Researcher: The target is a bacterial polymerase nucleotidyl transferase domain-containing protein: MILQARPMDTIHLPSRDALTELCRRWRIRELSVFGSVARGASRMDSDVDLLVTFDPDAPWSTLDIVDLRQELASLFGRNVDLVEEKAIRNPYRKASILRDKSVLYAA

The starting binder is a nanobody: AVQLQASGGGFVQPGGSLRLSCAASGFVFIYVNMGWFRQAPGKEREFVSYISSDGGSTYYEDSVKGRFTISRDNSKNTVYLQMNSLRAEDTATYYCAASLDEDRPPNAMNYWGQGTQVTVSS

Predicted complex (target, then binder):
Amino acid sequence: MILQARPMDTIHLPSRDALTELCRRWRIRELSVFGSVARGASRMDSDVDLLVTFDPDAPWSTLDIVDLRQELASLFGRNVDLVEEKAIRNPYRKASILRDKSVLYAA
Amino acid sequence: AVQLQASGGGFVQPGGSLRLSCAASGFVFIYVNMGWFRQAPGKEREFVSYISSDGGSTYYEDSVKGRFTISRDNSKNTVYLQMNSLRAEDTATYYCAASLDEDRPPNAMNYWGQGTQVTVSS
Repeated sequence: MILQARPMDTIHLPSRDALTELCRRWRIRELSVFGSVARGASRMDSDVDLLVTFDPDAPWSTLDIVDLRQELASLFGRNVDLVEEKAIRNPYRKASILRDKSVLYAA
Repeated sequence: AVQLQASGGGFVQPGGSLRLSCAASGFVFIYVNMGWFRQAPGKEREFVSYISSDGGSTYYEDSVKGRFTISRDNSKNTVYLQMNSLRAEDTATYYCAASLDEDRPPNAMNYWGQGTQVTVSS
């Protein structure tokens, strides 16, 4: 059966155009949702867990990543936990995230 | 993990019908543009049909217009190709493909599935 289509229905998803414009400007190679939102277990007030990869030569600093997170939060209309794939140190957590993610954007 | 699984191919007589399915997983499906492509032995892969993420735009290669219909069911994360009035020249491996970037041309989609064989015997 239906899963419910609830996972993505319980949060505001940005327009595809707006998401694409942001991802291009930030040189994102792939952006995915994971965690409770991806599994359909989120509550209305849950943060959105996002996994990001950038072009290999993207020059982003820590301050840039803070700015990106704020732009994503504005776009999604709620707080965002932004995780860069290469920064995940626990291999079991990394494998779980990669298995459970749902892709929102890919260059 | 991203997966695109095409199915529904088979052997059919000229004038017959088949319905192909492509199940997509690992995407936020309502953001995904979907397409069907085909490749006969010794030929380049060619565009067959395309449906936008919101289902509002569909496109068909001229030789299949009026015979093939693309559709999507977002509740099942699946796209379909209904193929009617099949001809020998429709014999090919059919591939489904997905794009999450609207500037990407249809023939250079981001993700590709394994193919399903359609053979129209004469």

How does it sit?

Modeller: Structures and outcomes alike come from computed predictions of the interface, not measurements. Numbering is sequential along each chain. In CDR1, binder G26 and V28 form backbone hydrogen bonds with target strand residue V103, while binder V28, I30 and Y31 cover a hydrophobic patch of target M8, L13, L19 and L104. CDR3 meets the target's C-terminal end and forms salt bridges with its helical R16 and R24.

Researcher: What do G26Q, Y31V and N33D do to the binder?

Modeller: That trial ranks far lower than the start. No reliable pose emerges. Valine probably cannot match the reach of binder Y31 across target L13, L19 and L104, but no change is isolated.

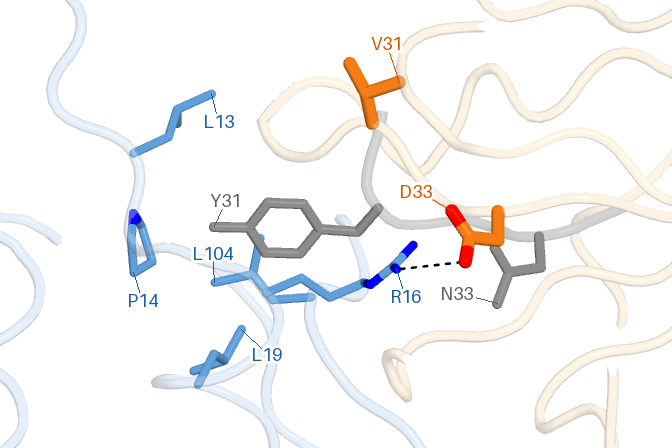
Y31V and N33D near target L13, R16 and L104, with old side chains gray, new ones orange and target residues blue. Throughout, dashed lines are the polar contacts of just the one model drawn; the description keeps to bonds found in a majority of the models.

Researcher: And Y31L, S53A and D103P?

Modeller: They score below the start. Of the tyrosine's contacts, leucine keeps only target L104. Proline gives up the salt bridge to target R24, and alanine a glancing contact with target R16. The thinner interface plausibly explains the drop.

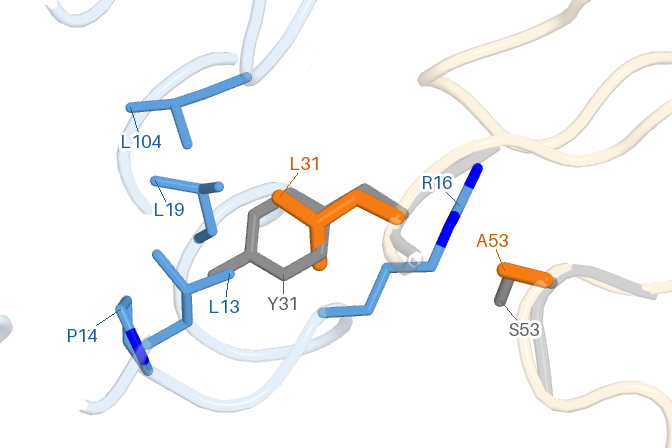
Y31L and S53A near target L13, R16, L19 and L104.

Researcher: What about D101S alone?

Modeller: It is predicted to be tolerated, without gain, so the start stays. Serine loses a salt bridge to target R24, perhaps a dispensable one because binder D103 also pairs with that arginine.

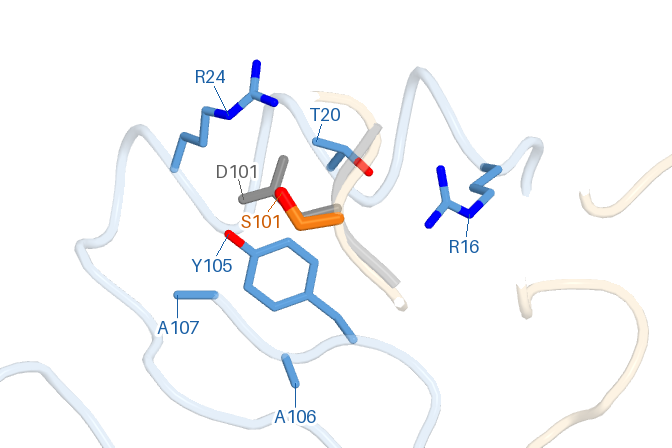
D101S near target R16, R24 and A107.

Researcher: And D101Y with G26K?

Modeller: The pair is predicted to be severely damaging. With no dependable pose, contacts cannot say why. Since serine does without the salt bridge, added bulk at either position is a likelier cause.

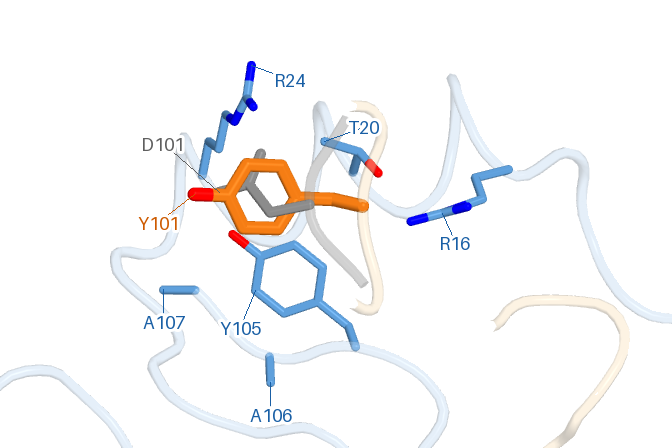
D101Y near target R24, Y105 and A107.

Researcher: How do G26Q and N110R fare?

Modeller: They rank lower than the start. Glutamine adds hydrogen bonds to the backbone of target L98, R99 and K101, and arginine keeps the bond to target A107. However, binder Y31 and L100 lose their backbone bonds to target R16, which may outweigh the additions.

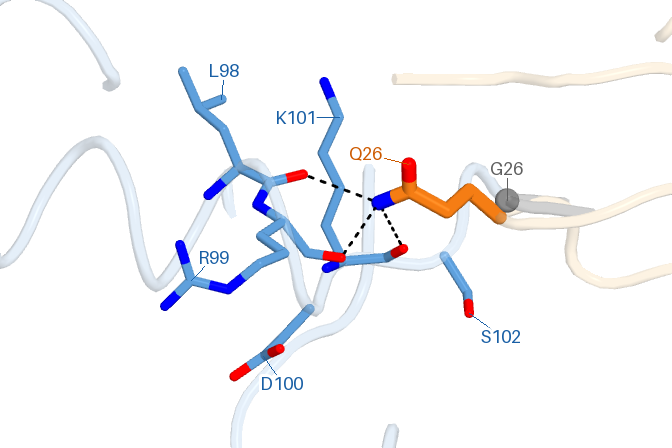
G26Q near target L98, R99 and K101.

Researcher: What happens with D101N and E102P?

Modeller: This trial scores above the start and becomes the running best. Both CDR3 residues trade salt bridges for packing: asparagine against target Y105 and A107, proline against target R16 and T20. Binder N33 and S53 now hydrogen-bond to that arginine. Removing a negative charge near target D17 may help, as may a stiffer loop, but neither change can take sole credit.

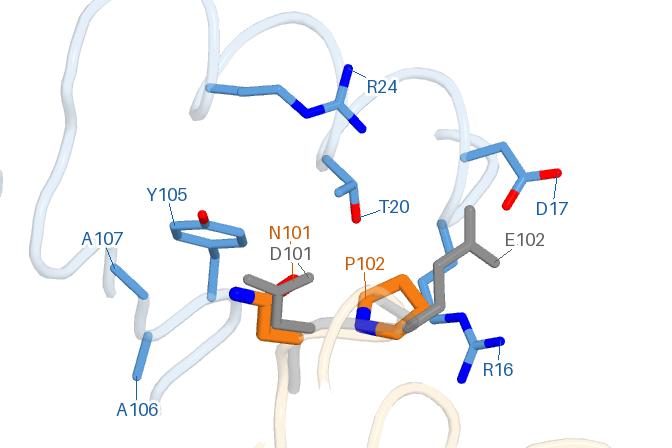
D101N and E102P near target R16, D17, T20 and Y105.

Researcher: And L100A on top of those?

Modeller: It ranks higher and is carried forward. Alanine still touches target Y105 and gains a backbone hydrogen bond with target A106, while binder F27 replaces the leucine against target V103. A smaller side chain seems to let the two backbones approach.

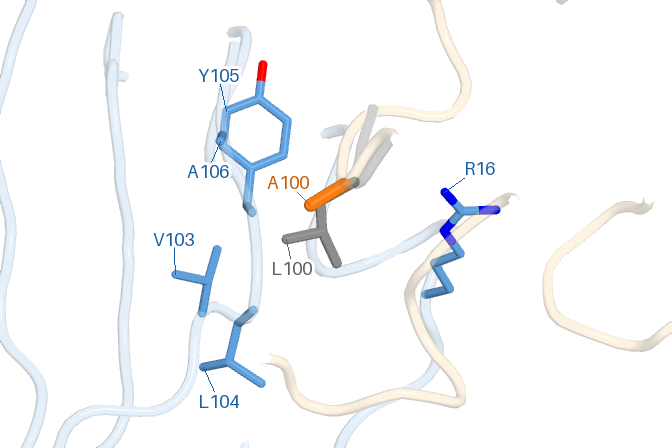
L100A near target V103, Y105 and A106.

Researcher: What does S53A do by itself?

Modeller: It scores level with the running best and is not kept. This CDR2 residue loses its hydrogen bond to target R16 but still rests against it, so the hydroxyl appears optional.

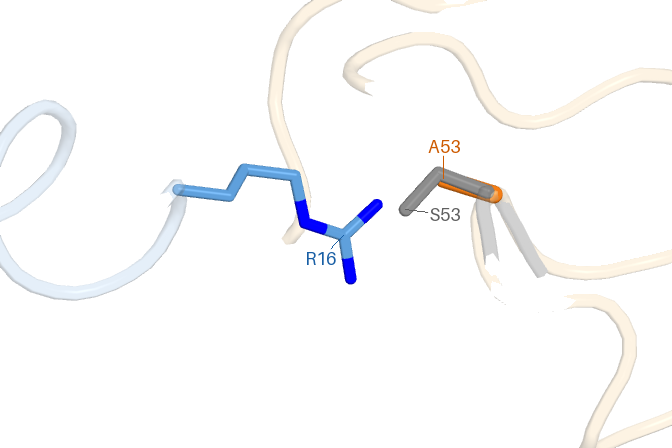
S53A beside target R16.

Researcher: How about N33D, G55E and M109L?

Modeller: Together they are predicted to be advantageous, and all three join the running best. Aspartate turns a hydrogen bond with target R16 into a salt bridge, while binder E55 and L109 make no lasting target contact. The charge pairing is an attractive explanation, though it is not isolated, and binder V28 also gains contact with target M8.

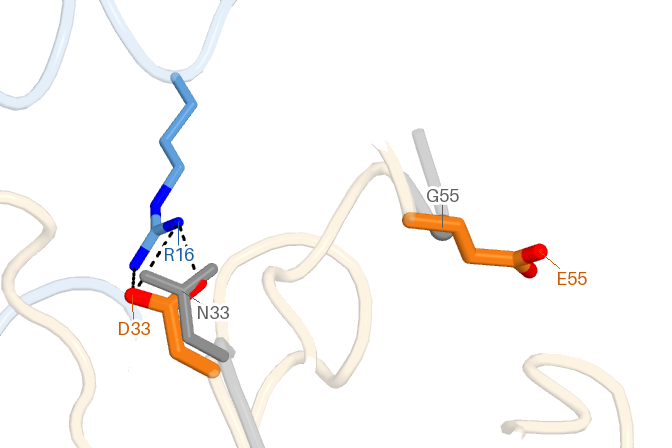
N33D and G55E with target R16.

Researcher: And Y31L with P102D?

Modeller: They score far below the running best. The nanobody sits differently, with leucine against target V48 and F76, away from the tyrosine's site, and aspartate lacking the proline's contacts with target R16 and T20. Altering both anchors may undo the earlier pose.

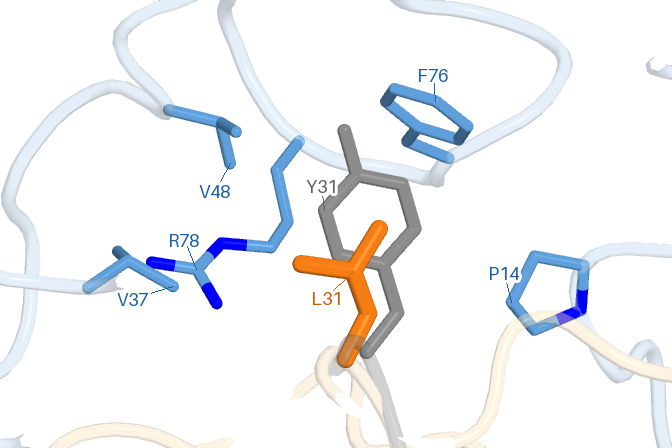
Y31L near target V48 and F76, with the old binder laid onto the new pose.

Researcher: What about Y31Q and P102E?

Modeller: These also rank far lower, and no pose can be trusted. Glutamine presumably suits target L19 and L104 less well than an aromatic ring does, and glutamate could restore repulsion with target D17.

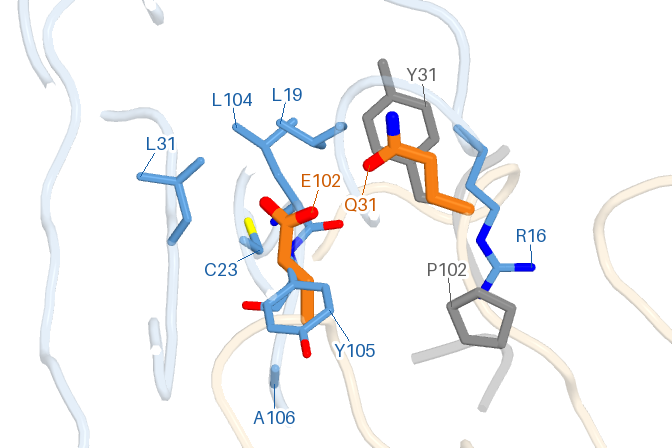
Y31Q and P102E near target R16, L19 and L104, with the variant laid onto the earlier pose.

Researcher: And V28Q with A100Y?

Modeller: The combination is predicted to be very damaging, and its placement is uncertain. Binder V28 ordinarily nestles against target M8, S102 and L104, and binder A100 lies close to the target backbone. Polarity at the first site or bulk at the second could be responsible.

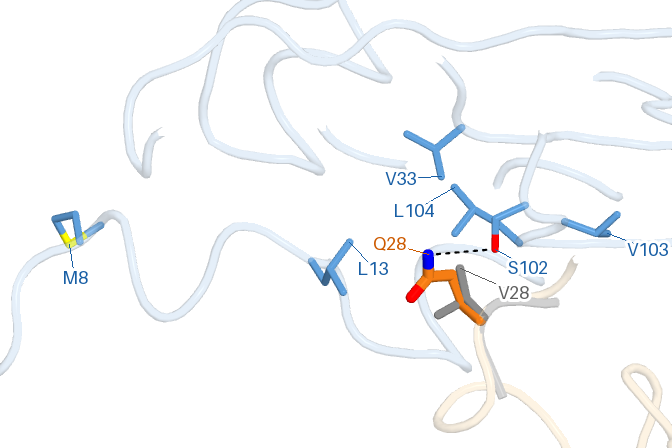
V28Q near target M8, S102 and L104.

Researcher: What does F27H do?

Modeller: It scores far below the running best. Both rings touch target V103, so the contacts do not explain this. The more polar histidine may be a poorer partner for valine, or support CDR1 less well.

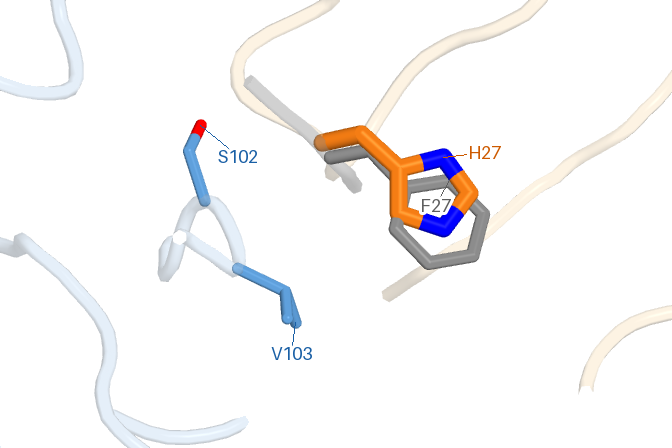
F27H beside target S102 and V103.

Researcher: And V28S?

Modeller: Serine ranks far lower. The backbone bond with target V103 survives, but packing against target M8, S102 and L104 disappears. As a lone change, this suggests that backbone pairing needs a hydrophobic side chain alongside it.

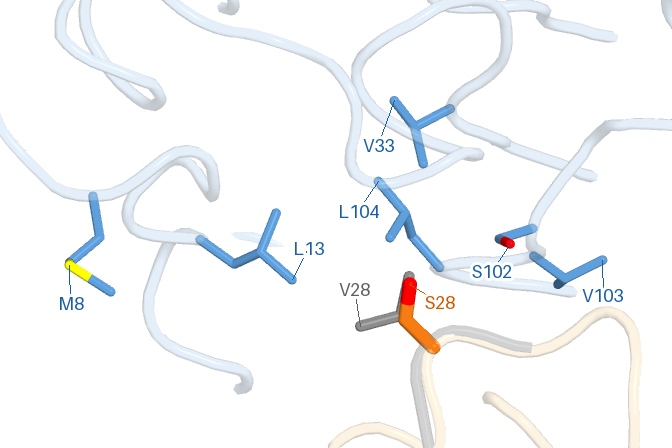
V28S near target M8, V103 and L104.

Researcher: How does A100W fare?

Modeller: It is predicted to be strongly damaging. Tryptophan spreads across target V103, Y105 and A106, but the backbone bond with the last is lost, and binder N101 leaves target Y105 and A107. The large ring probably displaces the loop.

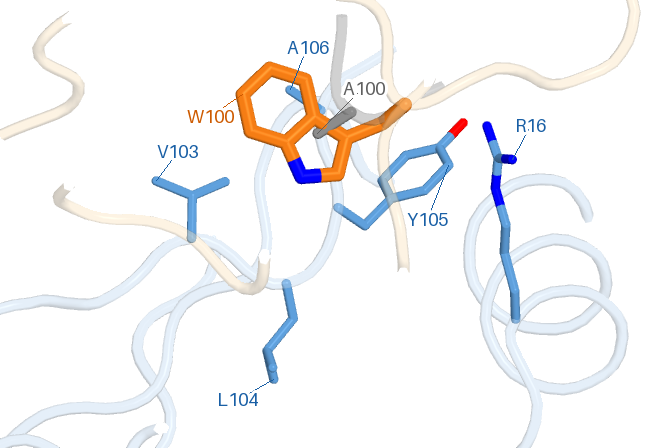
A100W near target V103, Y105 and A106.

Researcher: What about A100Y, P102Q and D103W together?

Modeller: That trial scores far below the running best. Tyrosine also gains strand contacts while losing the backbone bond with target A106. Glutamine only grazes target R16, and tryptophan forfeits the salt bridge to target R24. Any of these losses could contribute.

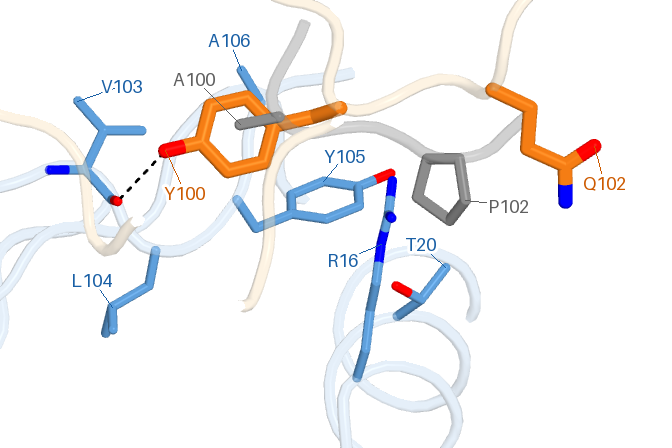
A100Y and P102Q near target R16, T20 and A106.

Researcher: And V28L?

Modeller: It ranks lower, though less drastically than serine. Leucine keeps target L104 and the backbone bond, but exchanges target M8 and S102 for L13. Valine's compact, branched shape seems to matter as well as its hydrophobicity.

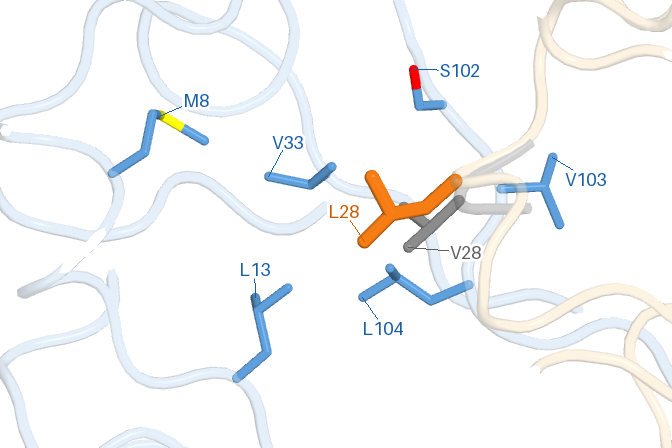
V28L near target M8, L13, S102 and L104.

Researcher: What does Y31F do?

Modeller: It is predicted to be tolerated, with no advantage, so tyrosine stays. Phenylalanine loses the hydrogen bond to the backbone of target P14, but still covers target R16, L19 and L104 and adds L13. The ring appears more important than its hydroxyl.

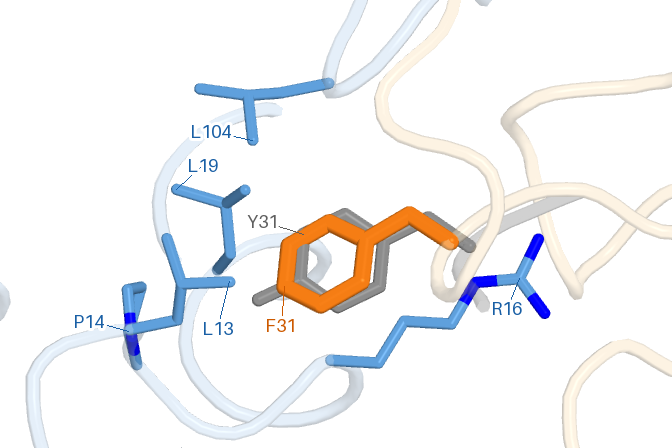
Y31F near target P14, R16, L19 and L104.

Researcher: Which design is best overall?

Modeller: The one carrying N33D, G55E, L100A, D101N, E102P and M109L, which ranks far higher than the start and has a confidently predicted interface: AVQLQASGGGFVQPGGSLRLSCAASGFVFIYVDMGWFRQAPGKEREFVSYISSDEGSTYYEDSVKGRFTISRDNSKNTVYLQMNSLRAEDTATYYCAASANPDRPPNALNYWGQGTQVTVSS

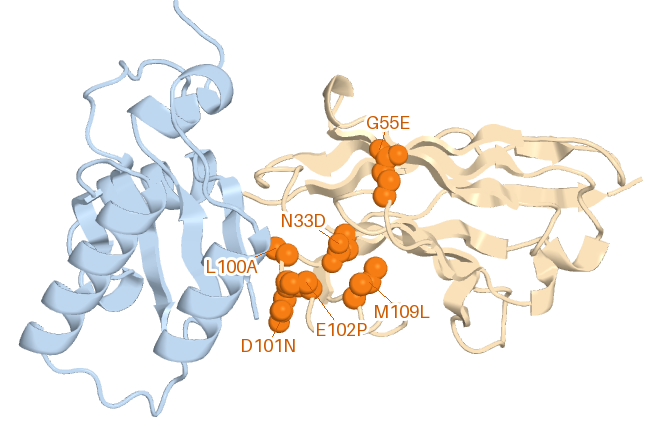
The final complex, with the target pale blue, the binder pale orange and side chains that differ from the start as orange spheres.

Researcher: What does this target want from a binder?

Modeller: The predictions favor a CDR1 that pairs its backbone with target V103 and covers the neighboring hydrophobic surface, using phenylalanine at binder position 27, valine at 28 and tyrosine or phenylalanine at 31. In CDR3 they favor a small residue at 100, whose backbone can reach target A106. Binder N101, P102 against target R16 and T20, and binder D33 opposite that arginine also look useful, though their gains come only in combinations. Binder G26 and D103, the partner of target R24, are sensible to retain, again on evidence from combined changes. The predictions argue against polar replacements at binder 27 and 28, leucine at 28, bulky rings at 100 and, less certainly, non-aromatic residues at 31 or acids at 102.